# An antibody Fv against a leucine-rich repeat fragment

The target was a stretch of two leucine-rich repeats from Rubripirellula lacrimiformis, possibly one domain of a larger protein.

Target sequence: MNKSQRLRYLASAIEGSGAKANDAYGIDAHESQLADRHVVALAGWADLQFLIANFSRITNFSLPLICEFGRLTDLAIGGTRITDSAIRSAKFPDSITHLSLSDIPLTESSVENIR

Starting Fv: VH: QVQLKQSDAELVKPGASVKISCKASGYTFTGYFMHWVKQKPEQGLDWIGYINPADGIIKYNEKFKDKVTLTADKSSSTASMHLNSLTSEDSAVYFCKRSSSANAYWGQGTTLTVSS VL: DILMTQSHKFMSTSVGDRVSITCKASQDVSRFLAWYQQKPGRSPKVLIYSASRRHTGVPDRFTGSGSGTDFTLTISNVQSEDLTDYFCQQYNSLPYTFGVGTKLELK

Co-folded model of the target and the binder:
């Protein structure tokens, strides 16, 4: 799939979120209405390199799906409905180099899981 | 053309209350958070809080939680900020601001003067 | 609260010069840093978001860099209209916080 095709499919998948598909391999949805249904629409094919979803409407349901993006290097999910329990049990892809969990109260076991 | 049109400047007495409005046009009002920012002359900027018009969720800066009430009216695409128990410390320019990232846009500002 | 420090309140430059304005966060804010320009009596204008991305319509002479705690706004080929106020804002953690600003002046 070329970049132009990817941008069309991304735009369709995130329609109604308030976010825009400006990058073929990443989504900046900071302070958007991005929700679990949009993550479902991305799952399996988008293979994003970055996902910025801080202060969006995603929940614990989305985190396993997001973690299946094998090329993901940058993930930001602070201020969402994702909780410590999901973070504690998450299998973050090895590709992650930047993980932002701002405004999520974390236990020590969650901090150790994401090191 | 995104527009955030704020209500006119206000001159009010200490102890009064005021409502500053921000009418949005040129975009889907419920798609973006609305922020409020206070700017005092030569004092810099303070983030007051935000409201998500889609679900009504509000976050306040602790500094302003007892001073400010934020509302959003979907039918008129208008966000509003109510300030109570005004003092001279509340004299400032107040901005509404859409979003914080790629979609950020500032209203024109509303000057509030609290004077006896 | 995350303190945003702009170490120079004033900077002098000449039209055509290259100038760099710095902003330091007291805690890691990742890439969630914006730069604003504000002319006297006007509302702020968004220049840069996500540390390095230019907002729509912003000239190429404005570039942002950095991540984490240390950020820089660079203005190449300074124009006369660029001689105004610049400030940073972190939008990583609530409450969001601003730098006090740097005024760019004619040398």
């Amino acid at each position: 799939m070329n970049k132009s095709q990817r941008l069309r499919y991304l735009a369709s998948a995130i329609e109604g979120s308030g976010a825009k598909a400006n990058d073929a391999y990443g989504i900046d949805a900071h302070e958007s209405q991005l929700a679990d249904r949009h993550v479902v629409a991305l799952a399996g094919w988008a293979d994003l390199q970055f996902l910025i979803a801080n202060f969006s409407r995603i929940t614990n349901f989305s985190l396993p799906l997001i973690c299946e993006f094998g090329r993901l290097t940058d993930l930001a999910i602070g201020g969402t409905r994702i909780t410590d329990s999901a973070i504690r049990s998450a299998k973050f892809p090895d590709s992650i180099t930047h993980l932002s969990l701002s405004d999520i109260p974390l236990t020590e076991s969650s901090v150790e899981n994401i090191r | 053309q995104v527009q955030l049109k704020q209500s006119d400047a206000e001159l009010v007495k200490p102890g009064a209350s005021v409502k500053i409005s921000c009418k949005a046009s040129g975009y889907t009002f419920t798609g973006y958070f609305m922020h409020w920012v206070k700017q005092k002359p030569e004092q810099g900027l303070d983030w007051i809080g935000y409201i998500n018009p889609a679900d009504g969720i509000i976050k306040y800066n602790e500094k302003f939680k007892d001073k400010v009430t934020l509302t959003a009216d979907k039918s008129s695409s208008t966000a509003s900020m109510h300030l109570n128990s005004l003092t001279s410390e509340d004299s400032a320019v107040y901005f509404c601001k859409r979003s914080s990232s790629a979609n950020a846009y500032w209203g024109q500002g509303t000057t509030l003067t609290v004077s006896s | 609260d995350i303190l945003m420090t702009q170490s120079h309140k004033f900077m002098s430059t000449s039209v055509g010069d290259r100038v760099s304005i710095t902003c330091k966060a007291s805690q890691d804010v990742s890439r969630f840093l914006a730069w604003y320009q504000q002319k006297p009596g006007r509302s702020p204008k968004v220049l840069i978001y996500s540390a390095s991305r230019r907002h729509t319509g912003v000239p190429d002479r404005f570039t942002g860099s950095g991540s984490g705690t240390d950020f820089t706004l660079t203005i190449s080929n300074v124009q006369s209209e660029d001689l105004t106020d610049y400030f940073c804002q972190q939008y990583n953690s609530l409450p969001y916080t601003f730098g006090v600003g740097t005024k760019l002046e004619l040398k």

All structures and outcomes here were computed predictions of the interface and its quality, and none was tested by experiment. Residues are numbered sequentially along each chain, without an antibody numbering scheme.

The site spanned the target's strands and adjoining loops. The strands offered nonpolar surface at F50, I52 and A76, while the loops presented H30, E31, Q33 and F55, with charged residues such as K20, D23 and R57 around them. Each step was made on the parent sequence, meaning the best design so far, and compared with it.

## Light CDR3

In the first step, light L94V ranked worse than the starting Fv. Like leucine, valine rested against target F55 and hydrogen-bonded through its backbone to target D103. Some packing appeared elsewhere, but light Y91 lost its backbone hydrogen bond to target H30, so the shorter, beta-branched side chain may have shifted the loop.

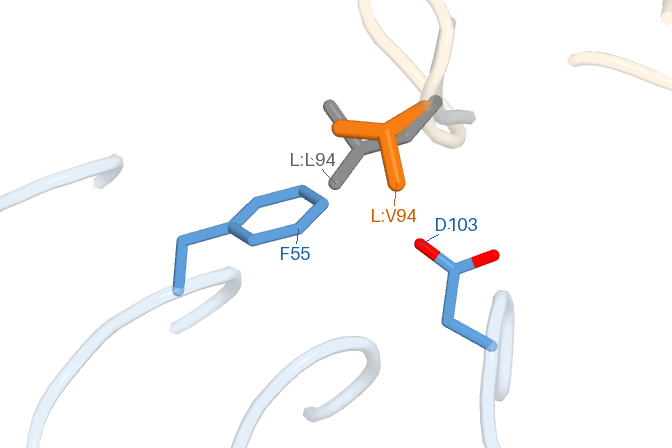
Light L94V beside target F55 and D103, with the old side chain in gray, the new one in orange and target residues in blue. These views use one predicted model apiece and draw its polar contacts as dashes; some don't hold up in repeat predictions, and the text doesn't count them.

Heavy N103S with light N92K also ranked worse. The lysine kept the backbone bond to target S102 and leaned on that residue, but gave up the asparagine's hydrogen bond to target S100. Heavy position 103 only grazed the target before and after. The lost bond was a plausible cost, though neither swap was isolated.

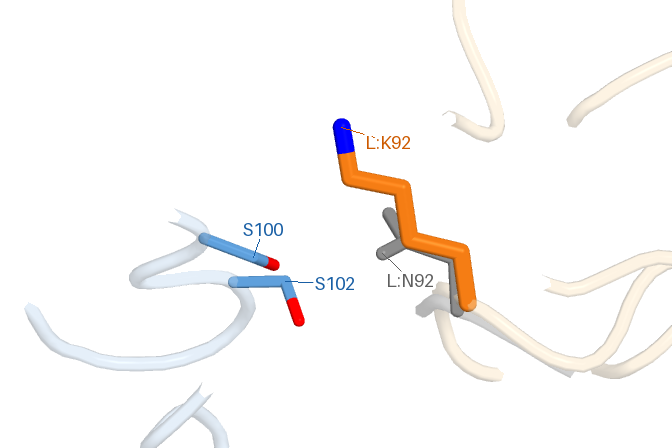
Light N92K with target S100 and S102.

## Around target E31 and F55

Light Y96D ranked far worse. The tyrosine had hydrogen-bonded to target H30 and E31 and lain against E31 and F55. With the much shorter aspartate, the complex could not be modelled reliably, leaving no new contacts to interpret.

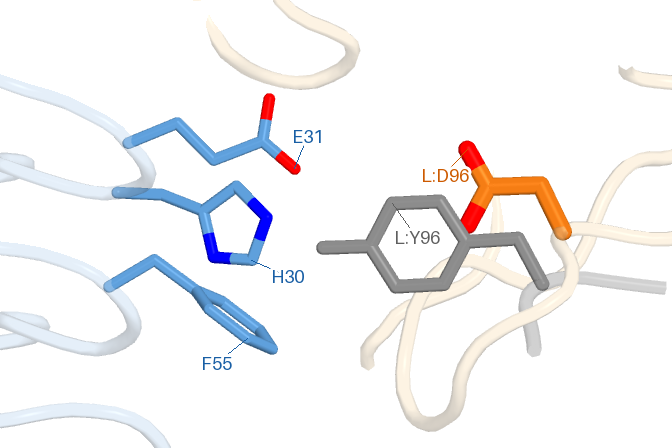
Light Y96D with target H30, E31 and F55.

Pairing heavy F33L with heavy D55H likewise ranked far worse, and gave no dependable placement of the Fv. Heavy F33 had covered target E31 and F55, and heavy D55 had formed a salt bridge with target R57. Losing the ring, the charge or both could have been responsible.

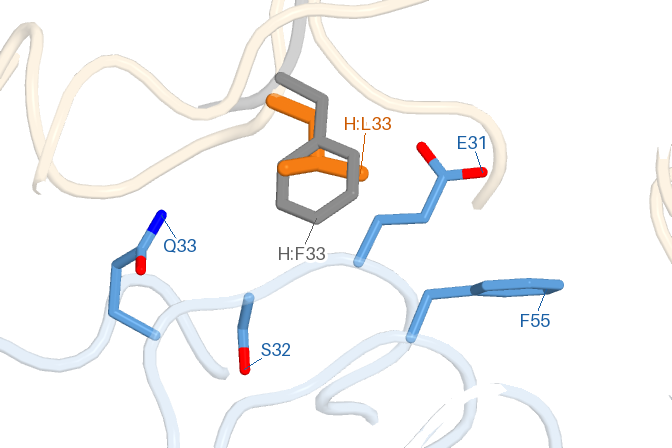
Heavy F33L with target E31, S32, Q33 and F55.

The next step, heavy H35R, ranked far worse too. Histidine had hydrogen-bonded to target E31, and although arginine can pair with a carboxylate, no trustworthy arrangement emerged. This position usually lies near the junction of the variable domains, where a long cation may fit poorly.

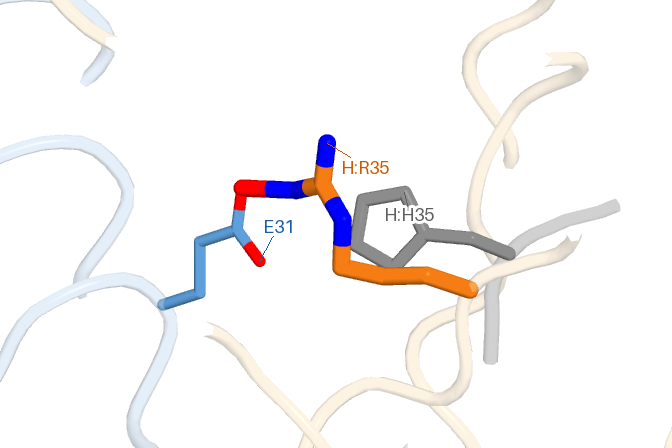
Heavy H35R with target E31.

Heavy F33W ranked far worse than the parent sequence. Tryptophan preserved the packing against target E31 and F55 and added a hydrogen bond between its backbone and that of E31. The contacts did not explain the drop.

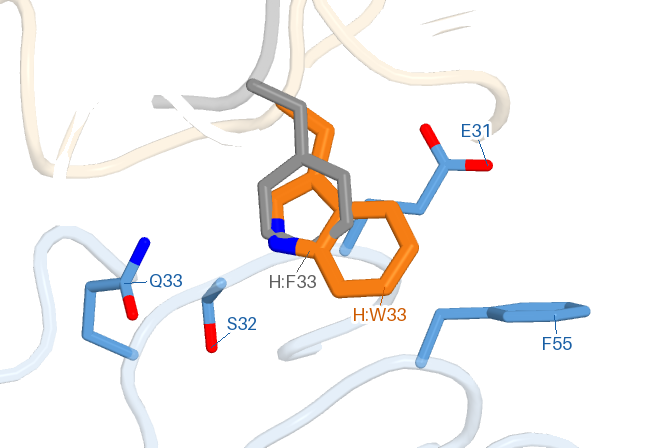
Heavy F33W with target E31, S32, Q33 and F55.

With heavy S99H and light Y96A together, the design again ranked far worse, and its docking was too uncertain to read. Heavy S99 had only brushed target E31, while light Y96 had engaged target H30, E31 and F55. Added bulk at one position and a gap at the other were both possible causes.

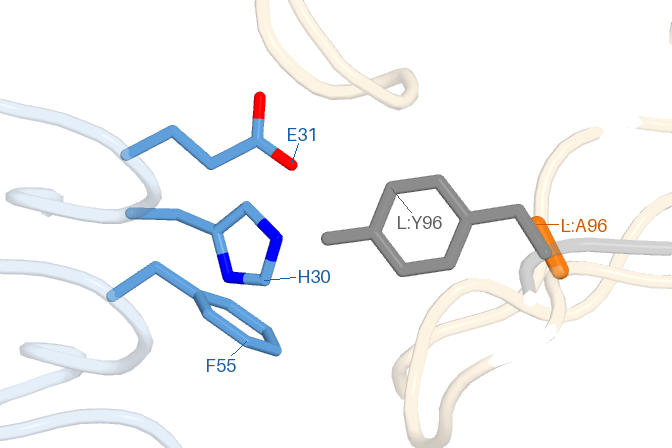
Light Y96A with target H30, E31 and F55.

## The strand face and the H30–E31 loop

Light F32Q combined with light Y96R ranked worse. Phenylalanine had sat on target I52 and A76, which the polar glutamine merely skimmed. Arginine formed a salt bridge with target E31 and stayed against F55, but lacked the tyrosine's hydrogen bond to target H30. Light L94 also lost its bond to target D103. Either swap could have carried the penalty.

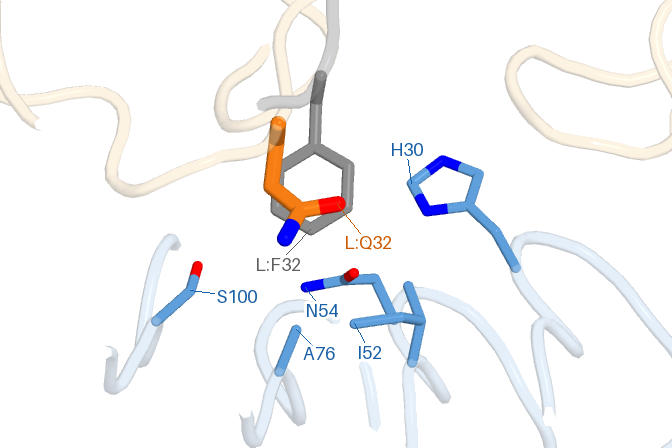
Light F32Q with target H30, I52, N54, A76 and S100.

On its own, light F32Y ranked worse. The ring still met target I52 but no longer A76, and light N92 lost its hydrogen bond to target S100. The added hydroxyl apparently suited this largely nonpolar patch poorly, through either size or polarity.

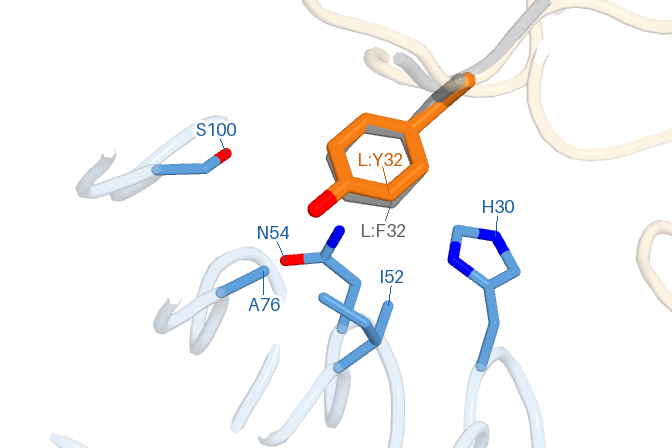
Light F32Y with target H30, I52, N54, A76 and S100.

Heavy H35K plus light S93K ranked far worse. Heavy K35 made a salt bridge with target E31, but the side-chain hydrogen bonds from heavy S100 to target E31 and from heavy S101 to target D28 disappeared. Light position 93 went from glancing contact to nothing persistent. Read alongside H35R, this suggested that a long cation at heavy 35 disturbed its neighbours, although the light swap could have contributed.

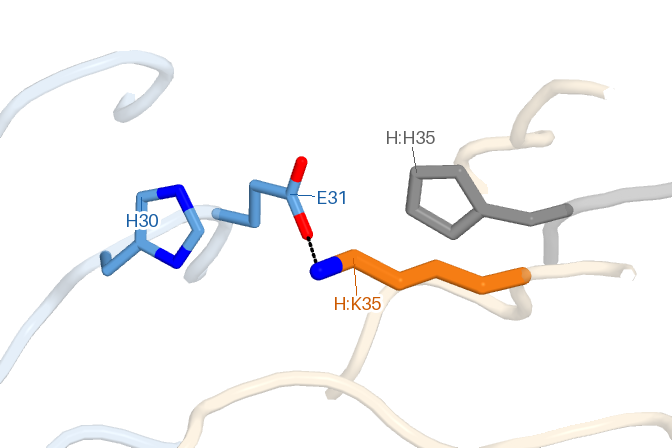
Heavy H35K with target H30 and E31.

The step joining heavy S100Q to the framework swap light Y49H ranked worse. The serine had bonded to target E31 through both backbone and side chain, whereas glutamine simply lay against target H30 and E31. Light position 49 lost its faint contact with target D28, and light N92 its bond to target S100. Fewer polar partners may have been the cost, but the swaps were not separated.

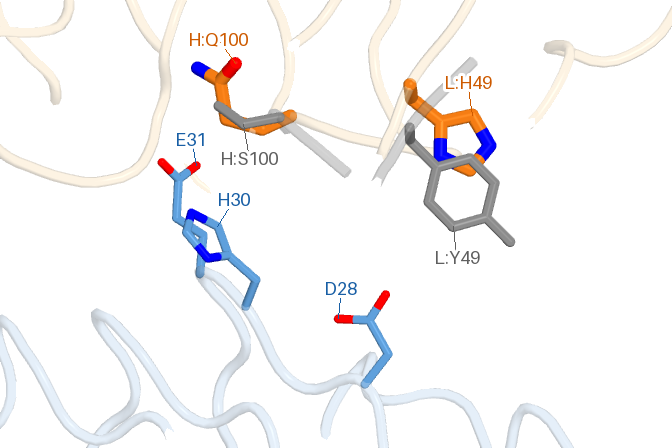
Heavy S100Q and light Y49H with target D28, H30 and E31.

Light Y91F ranked far worse, though it removed only a hydroxyl. The ring remained against target H30, but the backbone hydrogen bond to that residue went, as did the one from light L94 to target D103. The hydroxyl may have helped hold light CDR3 in shape, and new packing elsewhere did not compensate.

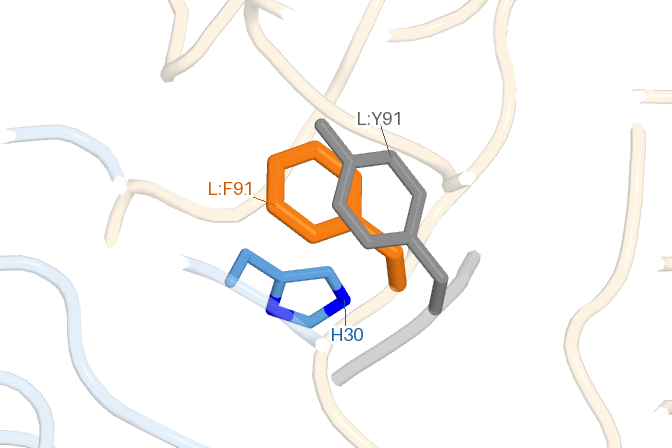
Light Y91F with target H30.

A worse ranking followed light N92F. Much like lysine earlier, phenylalanine kept the backbone bond to target S102 and rested on it, but made no hydrogen bond to target S100. Both variants also lost the packing of heavy D55 against target R57. The simplest reading was that the small amide suited target S100 better than a larger side chain did.

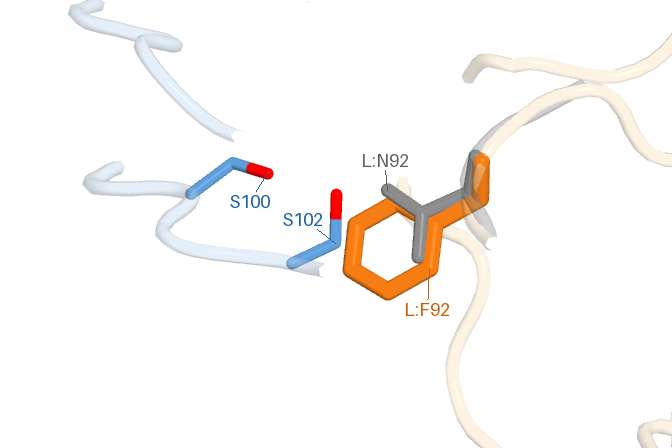
Light N92F with target S100 and S102.

## Heavy CDR1 and the CDR3 loops

Heavy G31N with heavy A102D ranked better and became the new parent sequence. Where glycine had only skirted the target, asparagine settled against target G18. Heavy A102 had made no lasting contact, but aspartate formed a salt bridge with target K20, and heavy N103 gained a hydrogen bond to the same lysine. Both swaps put a little-used position to work, so neither could be credited alone.

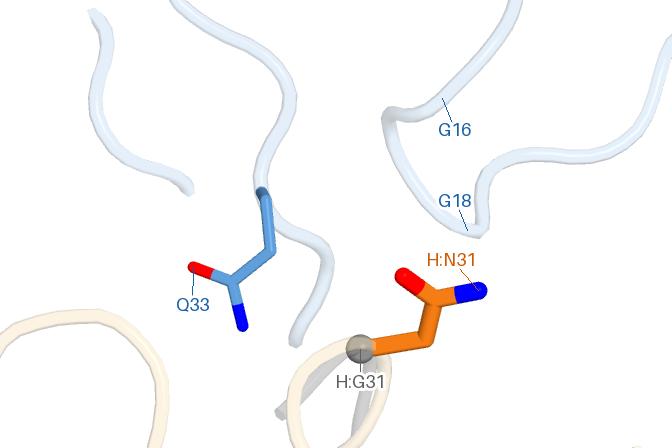
Heavy G31N with target G16, G18 and Q33.

On that background, heavy Y32L with light Y96E ranked better again, and both swaps were carried forward. Heavy Y32 had made only marginal contact, while leucine fitted against target S32. Heavy N31 gained hydrogen bonds to the backbone of target G16 and Q33 and contact with S17, as heavy T30, N52 and A54 loosened their hold on Q33.

Light E96, meanwhile, gave up the tyrosine's hydrogen bonds and packing and put a negative charge near target E31, which would ordinarily be unfavorable. The rearranged heavy CDR1 may have outweighed that, but the contacts did not explain why glutamate was tolerated here when aspartate had fared so badly in the starting Fv.

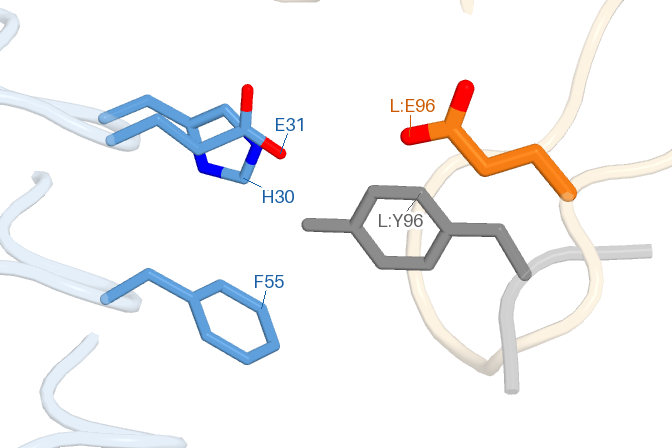
Light Y96E with target H30, E31 and F55.

Heavy S99W ranked far worse than this parent sequence. By then the serine was hydrogen-bonding to target E31 and to the backbone of target H30. Tryptophan yielded no credible model of the complex, probably because an indole could not fit where a small hydroxyl had approached so closely.

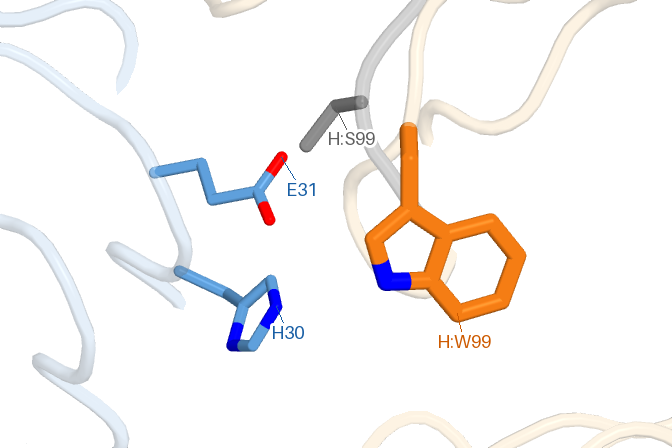
Heavy S99W with target H30 and E31.

## Light CDR1 and heavy CDR2

Light F32L ranked better and was kept in the parent sequence. Leucine retained the packing against target I52 and A76 but dropped the ring's contact with target S100. Light N92 regained its hydrogen bond to that serine, and framework residue light S67 met target H98 and bonded to it. A smaller, still nonpolar side chain seemed to cover the patch while letting its neighbours approach.

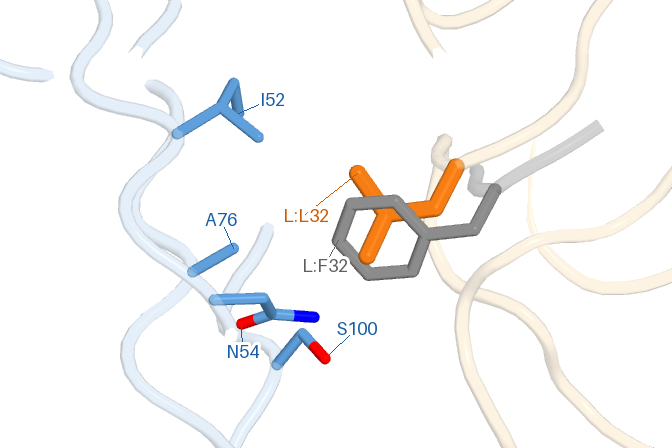
Light F32L with target I52, N54, A76 and S100.

Heavy A54G with light S30T ranked about the same and was not adopted. Threonine pressed against target H98 and S100, which serine had only grazed, while heavy position 54 stayed at the fringe of target Q33. Heavy T30 and N31 gained contacts with Q33, but light L32 left target A76 and light Y49 lost a hydrogen bond to target N22. The gains and losses appeared to cancel.

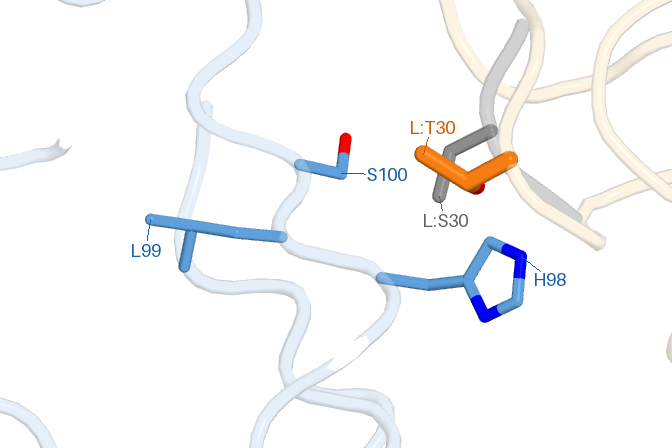
Light S30T with target H98, L99 and S100.

## The interface as a whole

The best design carried heavy G31N, Y32L and A102D with light F32L and Y96E. It ranked far better than the start, and its interface was predicted with confidence.

Final Fv: VH: QVQLKQSDAELVKPGASVKISCKASGYTFTNLFMHWVKQKPEQGLDWIGYINPADGIIKYNEKFKDKVTLTADKSSSTASMHLNSLTSEDSAVYFCKRSSSDNAYWGQGTTLTVSS VL: DILMTQSHKFMSTSVGDRVSITCKASQDVSRLLAWYQQKPGRSPKVLIYSASRRHTGVPDRFTGSGSGTDFTLTISNVQSEDLTDYFCQQYNSLPETFGVGTKLELK

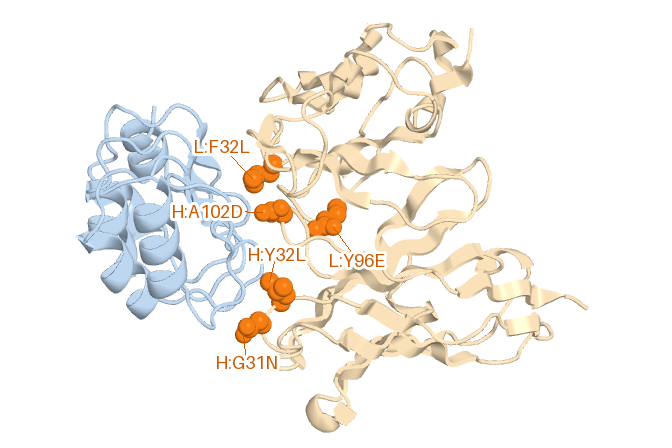
The final complex, with the target in pale blue, the binder in pale orange and side chains that differ from the start as orange spheres.

Around target H30, E31 and F55, the predictions favored compact hydrogen-bonding side chains, namely histidine at heavy 35 and serine at heavy 99, flanked by phenylalanine at heavy 33, tyrosine at light 91 and leucine at light 94. On the strand face they favored a modest nonpolar residue at light 32 over target I52 and A76, with asparagine at light 92 reaching target S100.

Toward the edges, the favored design matched charges: heavy D102 with target K20, heavy D55 with target R57, light R53 with target D23 and light R31 with target D74. Heavy N31 and L32 followed the target loops at G16–G18 and S32–Q33. Those two residues, heavy D102 and light E96 were supported only in pairs of swaps, so E96 gave no general reason to put an acid beside target E31.

The changes to avoid, by these predictions, were long cations at heavy 35, tryptophan at heavy 33 or 99, larger side chains at light 92, polar ones at light 32 and loss of the hydroxyl at light 91.